# Shaping a minibinder for a gamma-butyrobetaine hydroxylase-like domain

The target is a gamma-butyrobetaine hydroxylase-like N-terminal domain-containing protein from Hyphomicrobiales, possibly just one domain of it. Its site spans helices, strands and loops, mixing nonpolar side chains with several arginines.

Target sequence: MQPTNVELVEGATVLALTWHDCGVRRLEAERLRRASRAATEIRRQADGVELYLPPDLHVTSIEAIGNYALRLSFSDGHDRGIYPWCYLRELAGQTPN

Starting 63-residue minibinder: MDQEAKEAAIEYAPKVLEEAVKNPGFTKEQAIKKMDDFVKEHPGGKDYYENHLKPDIKDFWDN

A model of the two together, with the target as the first chain:
């Protein structure tokens, strides 16, 4: 389900997504970075290598992939993460609010 | 449509990489073949796959 609005807030440390049926949901940049499905992240997790993120990690760019996904770039240089709307909704549904 | 084919390829790529995680004998060439075969069935995603997903998949082995 496609959100009606997507924006970066809190100094680009939070991605705010608005859905018609559930309002605004917030995802922290660190959580999005750790949820990346990029190949290097999949390999890092499989190898048991710890991911060290700076305390000021933030999203540096948002690229729309058609009208079904976002490509997010992060301040640590990670730019391969692709997040379909359904995945973003799933991540947002796991967050207490 | 091309959008649906791109989405399907984006969703399939991590599944191919999970196979590589589970099977130490699974090679880069096998992963590329699975993706190439998948994209043949979803041709609207070919350009996105070749330019974005294929390089990302190779990073699993090359980095």
């Amino acid at each position: 389900m496609q959100p009606t609005n997507v924006e970066l807030v809190e100094g680009a440390t939070v991605l705010a997504l608005t859905w018609h049926d559930c309002g605004v949901r917030r995802l922290e940049a660190e959580r999005l970075r750790r949820a990346s499905r990029a190949a290097t992240e999949i390999r890092r997790q499989a190898d048991g290598v710890e991911l060290y993120l700076p305390p000021d990690l933030h999203v540096t760019s948002i690229e729309a992939i058609g009208n079904y996904a976002l490509r997010l770039s992060f301040s640590d240089g990670h730019d391969r993460g692709i997040y379909p709307w359904c995945y973003l909704r799933e991540l947002a549904g796991q967050t207490p609010n | 449509m091309d959008q649906e084919a791109k989405e399907a390829a984006i969703e399939y790529a991590p599944k191919v990489l999970e196979e590589a995680v589970k099977n130490p004998g699974f090679t880069k060439e096998q992963a590329i073949k699975k993706m190439d075969d998948f994209v043949k069935e979803h041709p609207g995603g070919k350009d996105y796959y070749e330019n974005h997903l294929k390089p990302d998949i190779k990073d699993f082995w090359d980095n």

All structures here are computed, and every outcome is judged from the modelled interface rather than measured. Mutations are always in the binder. Each variant is built on and compared with the reference, the best design so far, and its mutations carry forward only if it becomes the new reference.

## The strand face and its borders

What does p.Glu7Leu do in helix 1 of the starting design, which cannot be placed reliably on the target?

It is predicted to boost binding and becomes the reference. Leu7 rests against target Tyr68 and Pro84, whose rings probably suit a nonpolar neighbour better than a charged one.

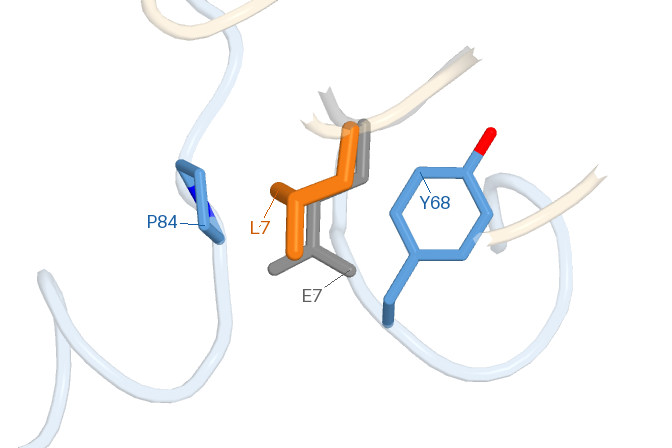
The p.Glu7Leu site with target Tyr68 and Pro84, showing the old side chain in gray, the new one in orange and target residues in blue. The close-ups each come from a single predicted structure, whose polar contacts are dashed; some don't hold up in repeat predictions, and the text doesn't count them.

How does p.Pro14Phe fare, replacing a helix 1 proline that lies against target Arg37?

The mutation is predicted to be deleterious. Phe14 keeps that contact and adds target Pro84, so the contacts alone do not explain the decline.

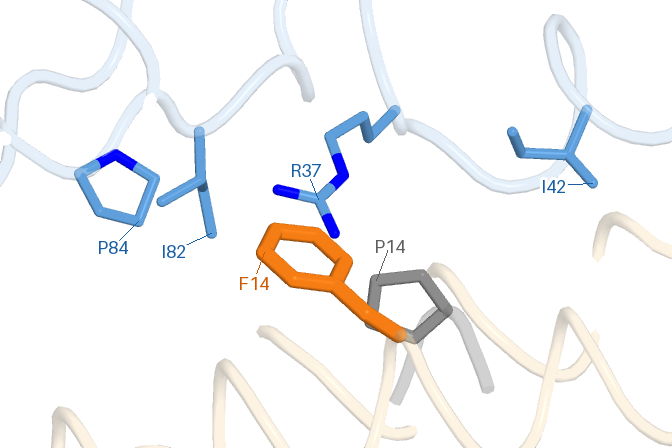
The p.Pro14Phe site with target Arg37, Ile42, Ile82 and Pro84.

What follows from p.Leu7Met, where leucine meets target Tyr68 and Pro84?

The predicted effect is neutral, and leucine stays. Methionine reaches the same partners, suggesting that either medium-sized nonpolar side chain serves.

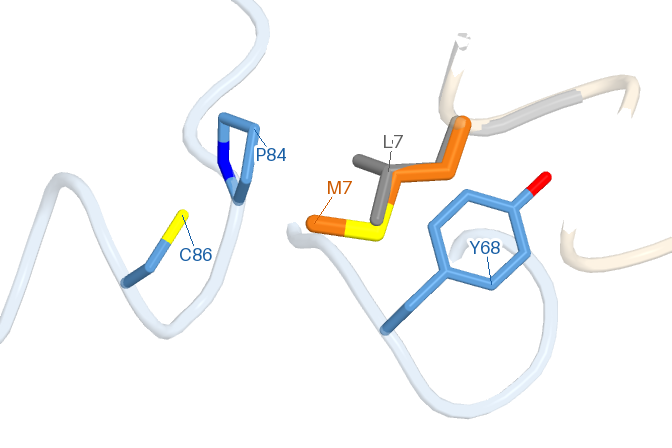
The p.Leu7Met site beside target Tyr68, Pro84 and Cys86.

And p.Leu53Ile, at a helix 3 leucine that only grazes target Ile82?

This too is predicted to be neutral. Ile53 makes no lasting contact with the target, and there was probably little to lose.

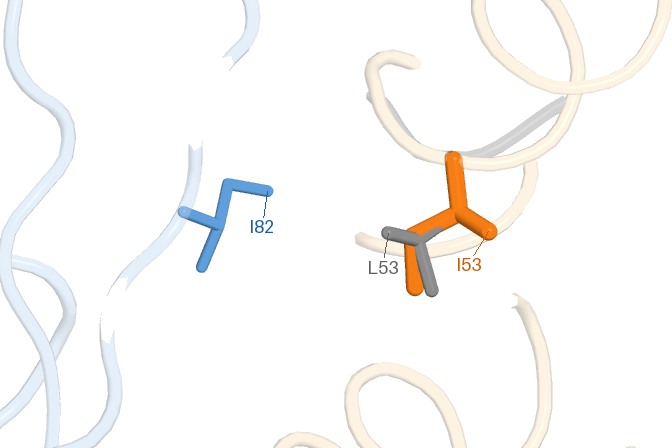
The p.Leu53Ile site with target Ile82.

Binder Ile10, in helix 1, leans on target Tyr68 and Ile82. What does p.Ile10His do?

It is predicted to diminish binding. His10 meets target Ile82 and Pro84. Target Tyr68 gains binder Tyr48 but loses Leu7, and binder Asp56 parts from target Arg80. A polar ring may be a poor match for this largely nonpolar patch.

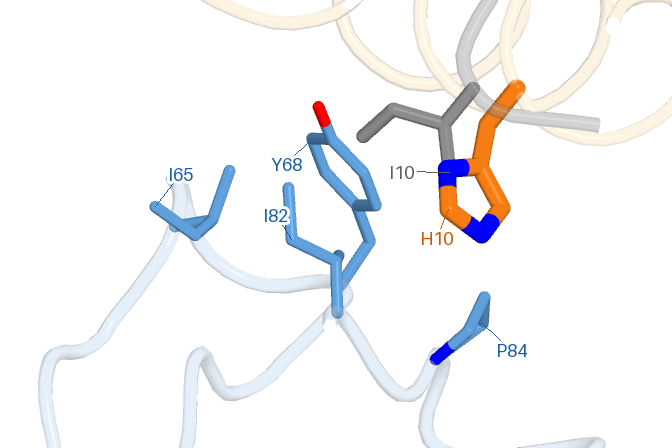
The p.Ile10His site among target Ile65, Tyr68, Ile82 and Pro84.

## Around target Ala39, Arg80 and Cys86

What comes of p.Gln3Met + p.Asp56Pro? In helix 1, Gln3 touches target Tyr68; in helix 3, Asp56 contacts target Ala38 and Arg80 and hydrogen-bonds to the Ala39 backbone.

The pair is predicted to be strongly deleterious, leaving the binder without a dependable placement. Proline cannot make that side-chain hydrogen bond and may distort the helix, though neither mutation is tested alone.

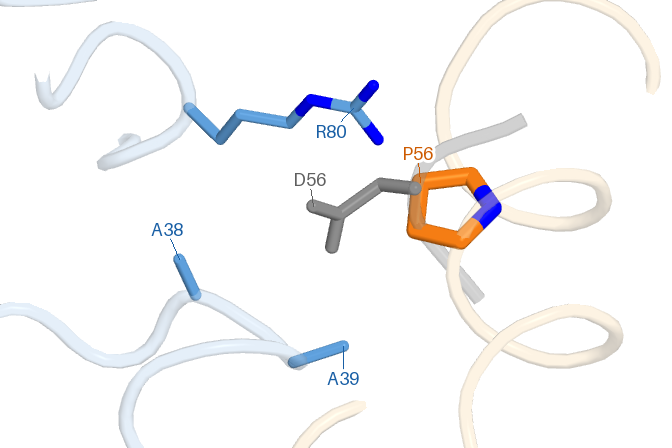
The p.Asp56Pro site with target Ala38, Ala39 and Arg80.

How about p.Leu7Phe + p.Glu11Met in helix 1, where Leu7 contacts target Tyr68 and Pro84, and Glu11 just brushes target Cys86?

Together they are predicted to diminish binding. Phe7 keeps both partners and Met11 reaches target Pro84. These contacts offer no clear cause, and the two effects cannot be separated.

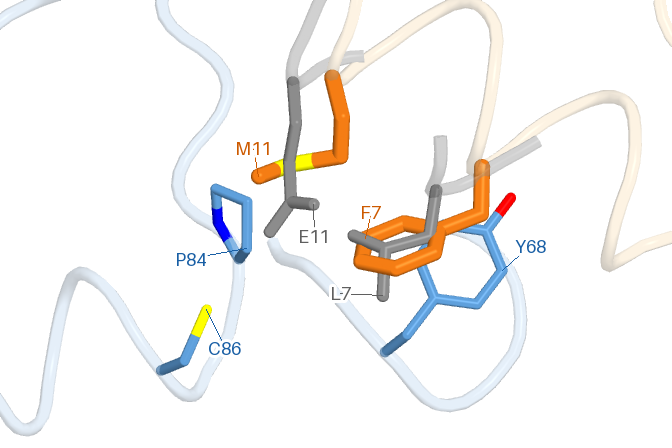
The p.Leu7Phe + p.Glu11Met sites with target Tyr68, Pro84 and Cys86.

Asp59 in binder helix 3 forms a salt bridge with target Arg80. What happens with p.Asp59Glu?

The exchange is predicted to be neutral, so aspartate remains. Glu59 preserves the bridge, although binder Asp56 loses its Arg80 contact. Charge seems to matter more than length here.

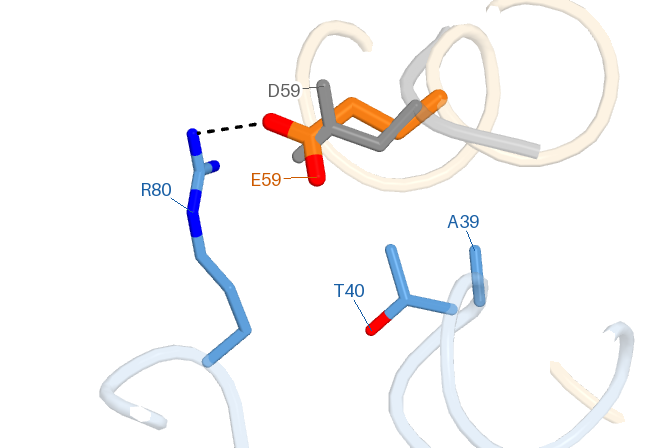
The p.Asp59Glu site near target Ala39, Thr40 and Arg80.

What does p.Asp56Trp do, replacing the aspartate that touches target Ala38 and Arg80 and bonds to the Ala39 backbone?

Predicted binding diminishes sharply, and no reliable bound arrangement emerges. As with the proline variant, losing the hydrogen bond may be responsible, and tryptophan may also be too large.

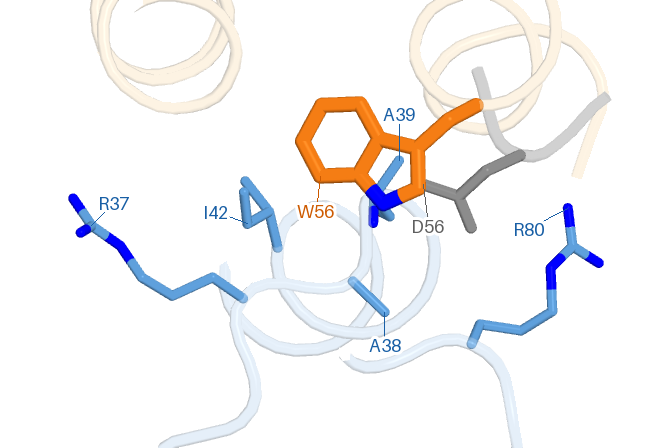
The p.Asp56Trp site among target Arg37, Ala38, Ala39, Ile42 and Arg80.

What about p.Leu17Phe, at a helix 1 leucine nestled against target Ala39 and Ile42?

It is predicted to be highly deleterious. The binder's position becomes uncertain, perhaps because a broad, rigid ring fits poorly against this target helix.

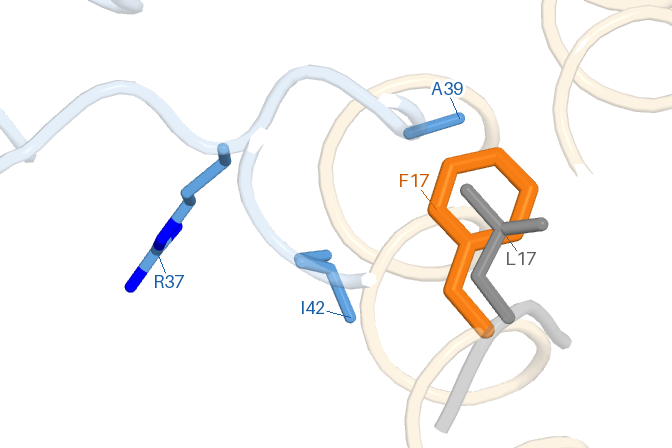
The p.Leu17Phe site with target Arg37, Ala39 and Ile42.

How does p.Glu11Arg fare, reversing the charge of a residue that skims target Cys86?

The reversal is predicted to diminish binding. Arg11 still only skims Cys86, while binder Ile10 gains target Pro84 and binder Tyr48 loses target Ile82. Added positive charge may be unwelcome near an arginine-rich site, although no direct contact shows this.

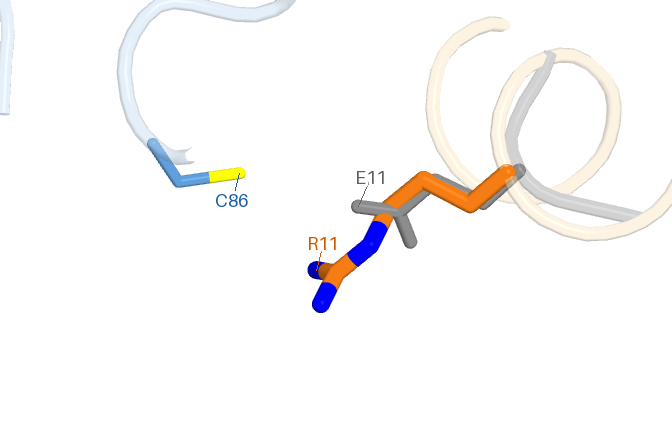
The p.Glu11Arg site beside target Cys86.

What results from p.Asp59Trp, at the aspartate paired with target Arg80?

A deleterious effect is predicted. Trp59 spreads over target Ala39, Thr40 and Arg43, but the salt bridge is gone. Binder Gln3 and Ile10 gain target Asn67 and Pro84 respectively, while binder Tyr48 and Asp56 lose target Ile82 and Arg80. The added packing apparently cannot replace the charge pair.

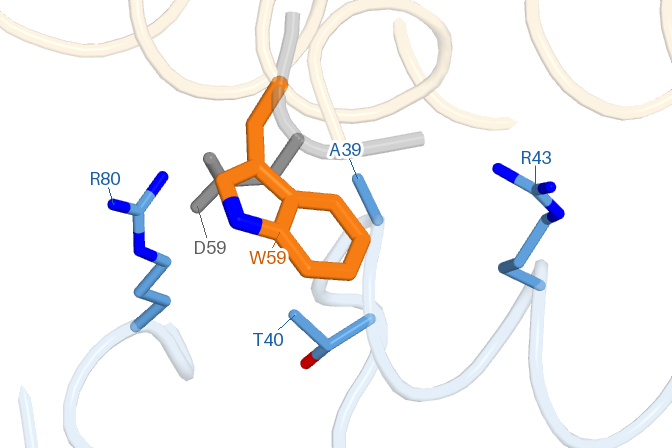
The p.Asp59Trp site with target Ala39, Thr40, Arg43 and Arg80.

## From target Tyr68 across to Arg43

What does p.Lys6Ala + p.Ile10Trp do in helix 1, where both original residues touch target Tyr68 and Ile10 also meets target Ile82?

The pair is predicted to boost binding greatly, and this variant becomes the reference. Ala6 retains target Tyr68, while Trp10 contacts target Arg37, Ile82, Pro84 and Tyr87 and hydrogen-bonds to the Ile82 backbone. Binder Leu7 trades target Tyr68 for Cys86, binder Pro14 gains target Ile42, and binder Tyr48 gains target Tyr68.

Tryptophan combines a broad nonpolar face with a hydrogen-bond donor, plausibly filling space that the smaller histidine cannot. Still, no variant separates its contribution from that of Ala6.

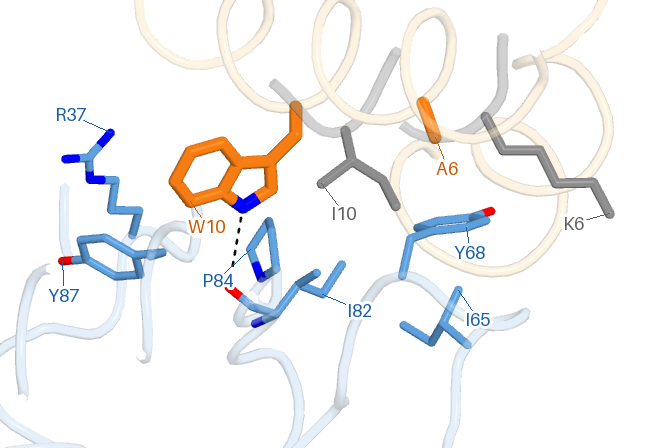
The p.Lys6Ala + p.Ile10Trp sites with target Arg37, Tyr68, Ile82, Pro84 and Tyr87.

Tyr48 in binder helix 3 now contacts target Ile65, Tyr68 and Ile82. How does p.Tyr48Glu fare?

It is predicted to be beneficial and joins the reference. Glu48 lies along target Ile65, Gly66 and Tyr68, while binder Gln3 gains target Asn67 and binder Leu53 settles against target Ile82. With no salt bridge appearing, removing the bulky ring may simply let the helices seat better.

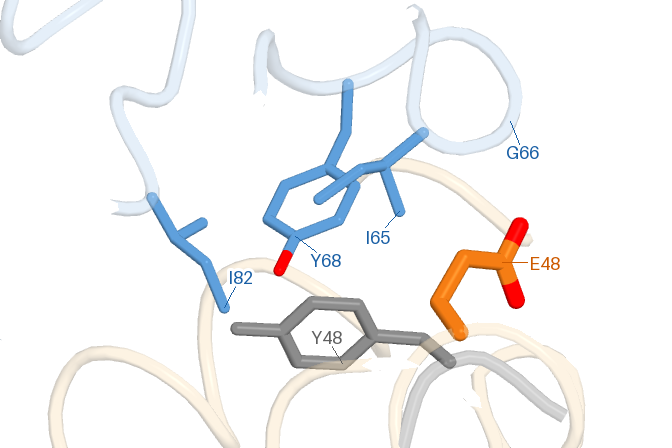
The p.Tyr48Glu site with target Ile65, Gly66, Tyr68 and Ile82.

What comes of p.Leu17Phe + p.Asn63His? Leu17 contacts target Ala39 and Ile42, while the binder's terminal Asn63 touches target Thr40 and hydrogen-bonds through its own backbone to target Arg43.

This variant is predicted to diminish binding severely. Phe17 keeps the same partners, and His63 touches and hydrogen-bonds to target Arg43. New contacts appear elsewhere, including a hydrogen bond from binder Glu48 to target Tyr68, but binder Glu48, Leu53 and Asp56 lose target Ile65, Ile82 and Arg80 respectively. Phe17 is the likelier cause, given its earlier result alone, though His63 may contribute.

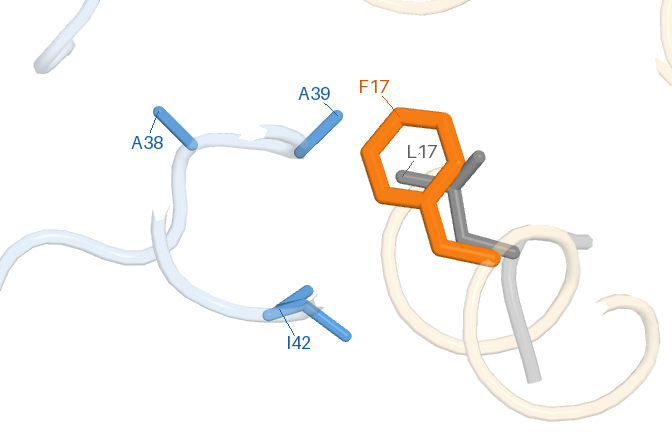
The p.Leu17Phe site beside target Ala38, Ala39 and Ile42.

What does p.Glu48Gln do, where glutamate borders target Ile65, Gly66 and Tyr68?

The prediction is neutral, and glutamate is retained. Gln48 still contacts target Ile65 and Tyr68, suggesting that the advantage over tyrosine owes more to size or shape than to charge.

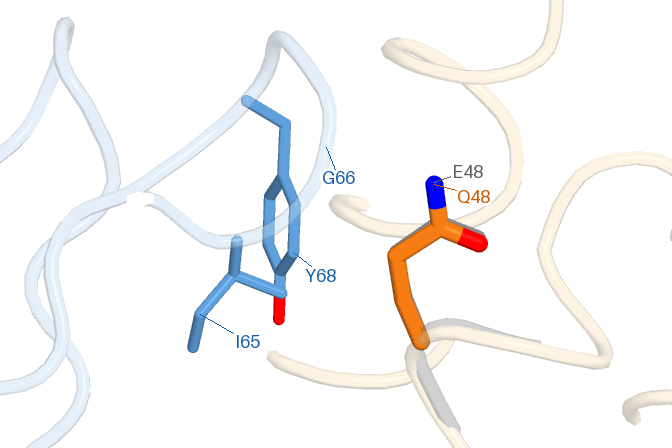
The p.Glu48Gln site with target Ile65, Gly66 and Tyr68.

## The whole interface

The best design carries p.Lys6Ala + p.Glu7Leu + p.Ile10Trp + p.Tyr48Glu. It is predicted to bind far better than the start, with a confidently modelled interface.

Its sequence: MDQEAALAAWEYAPKVLEEAVKNPGFTKEQAIKKMDDFVKEHPGGKDEYENHLKPDIKDFWDN

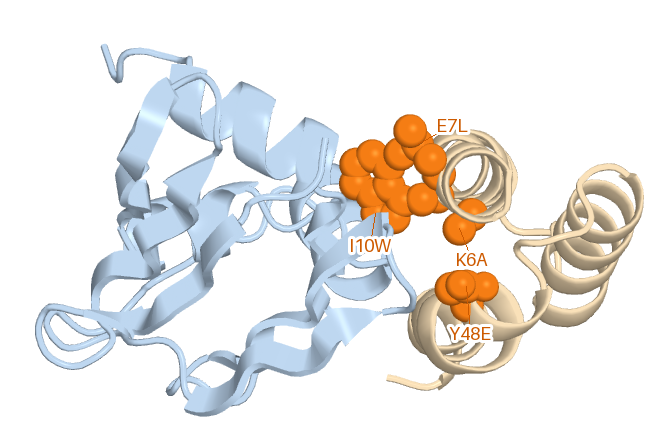
The final complex, with the target in pale blue, the binder in pale orange and side chains that differ from the start as orange spheres.

What does this target want from a binder?

Along helix 1, the predictions favor leucine or methionine at position 7, against target Pro84. They favor Trp10, tested only alongside Ala6, reaching target Tyr87 and bonding to the Ile82 backbone. Leucine suits position 17 against target Ala39 and Ile42.

Along helix 3, they favor polar residues: glutamate or glutamine at 48, aspartate at 56 for the target Ala39 backbone, and either acidic residue at 59 for target Arg80. The backbones of binder Asp59, Phe60 and Asn63 also hydrogen-bond to target Arg43.

The predictions disfavor glutamate at binder position 7, histidine at 10, arginine at 11, phenylalanine at 14 or 17, tryptophan at 56 or 59, and probably proline at 56. Extra contacts alone do not ensure better predicted binding, especially when they cost a salt bridge.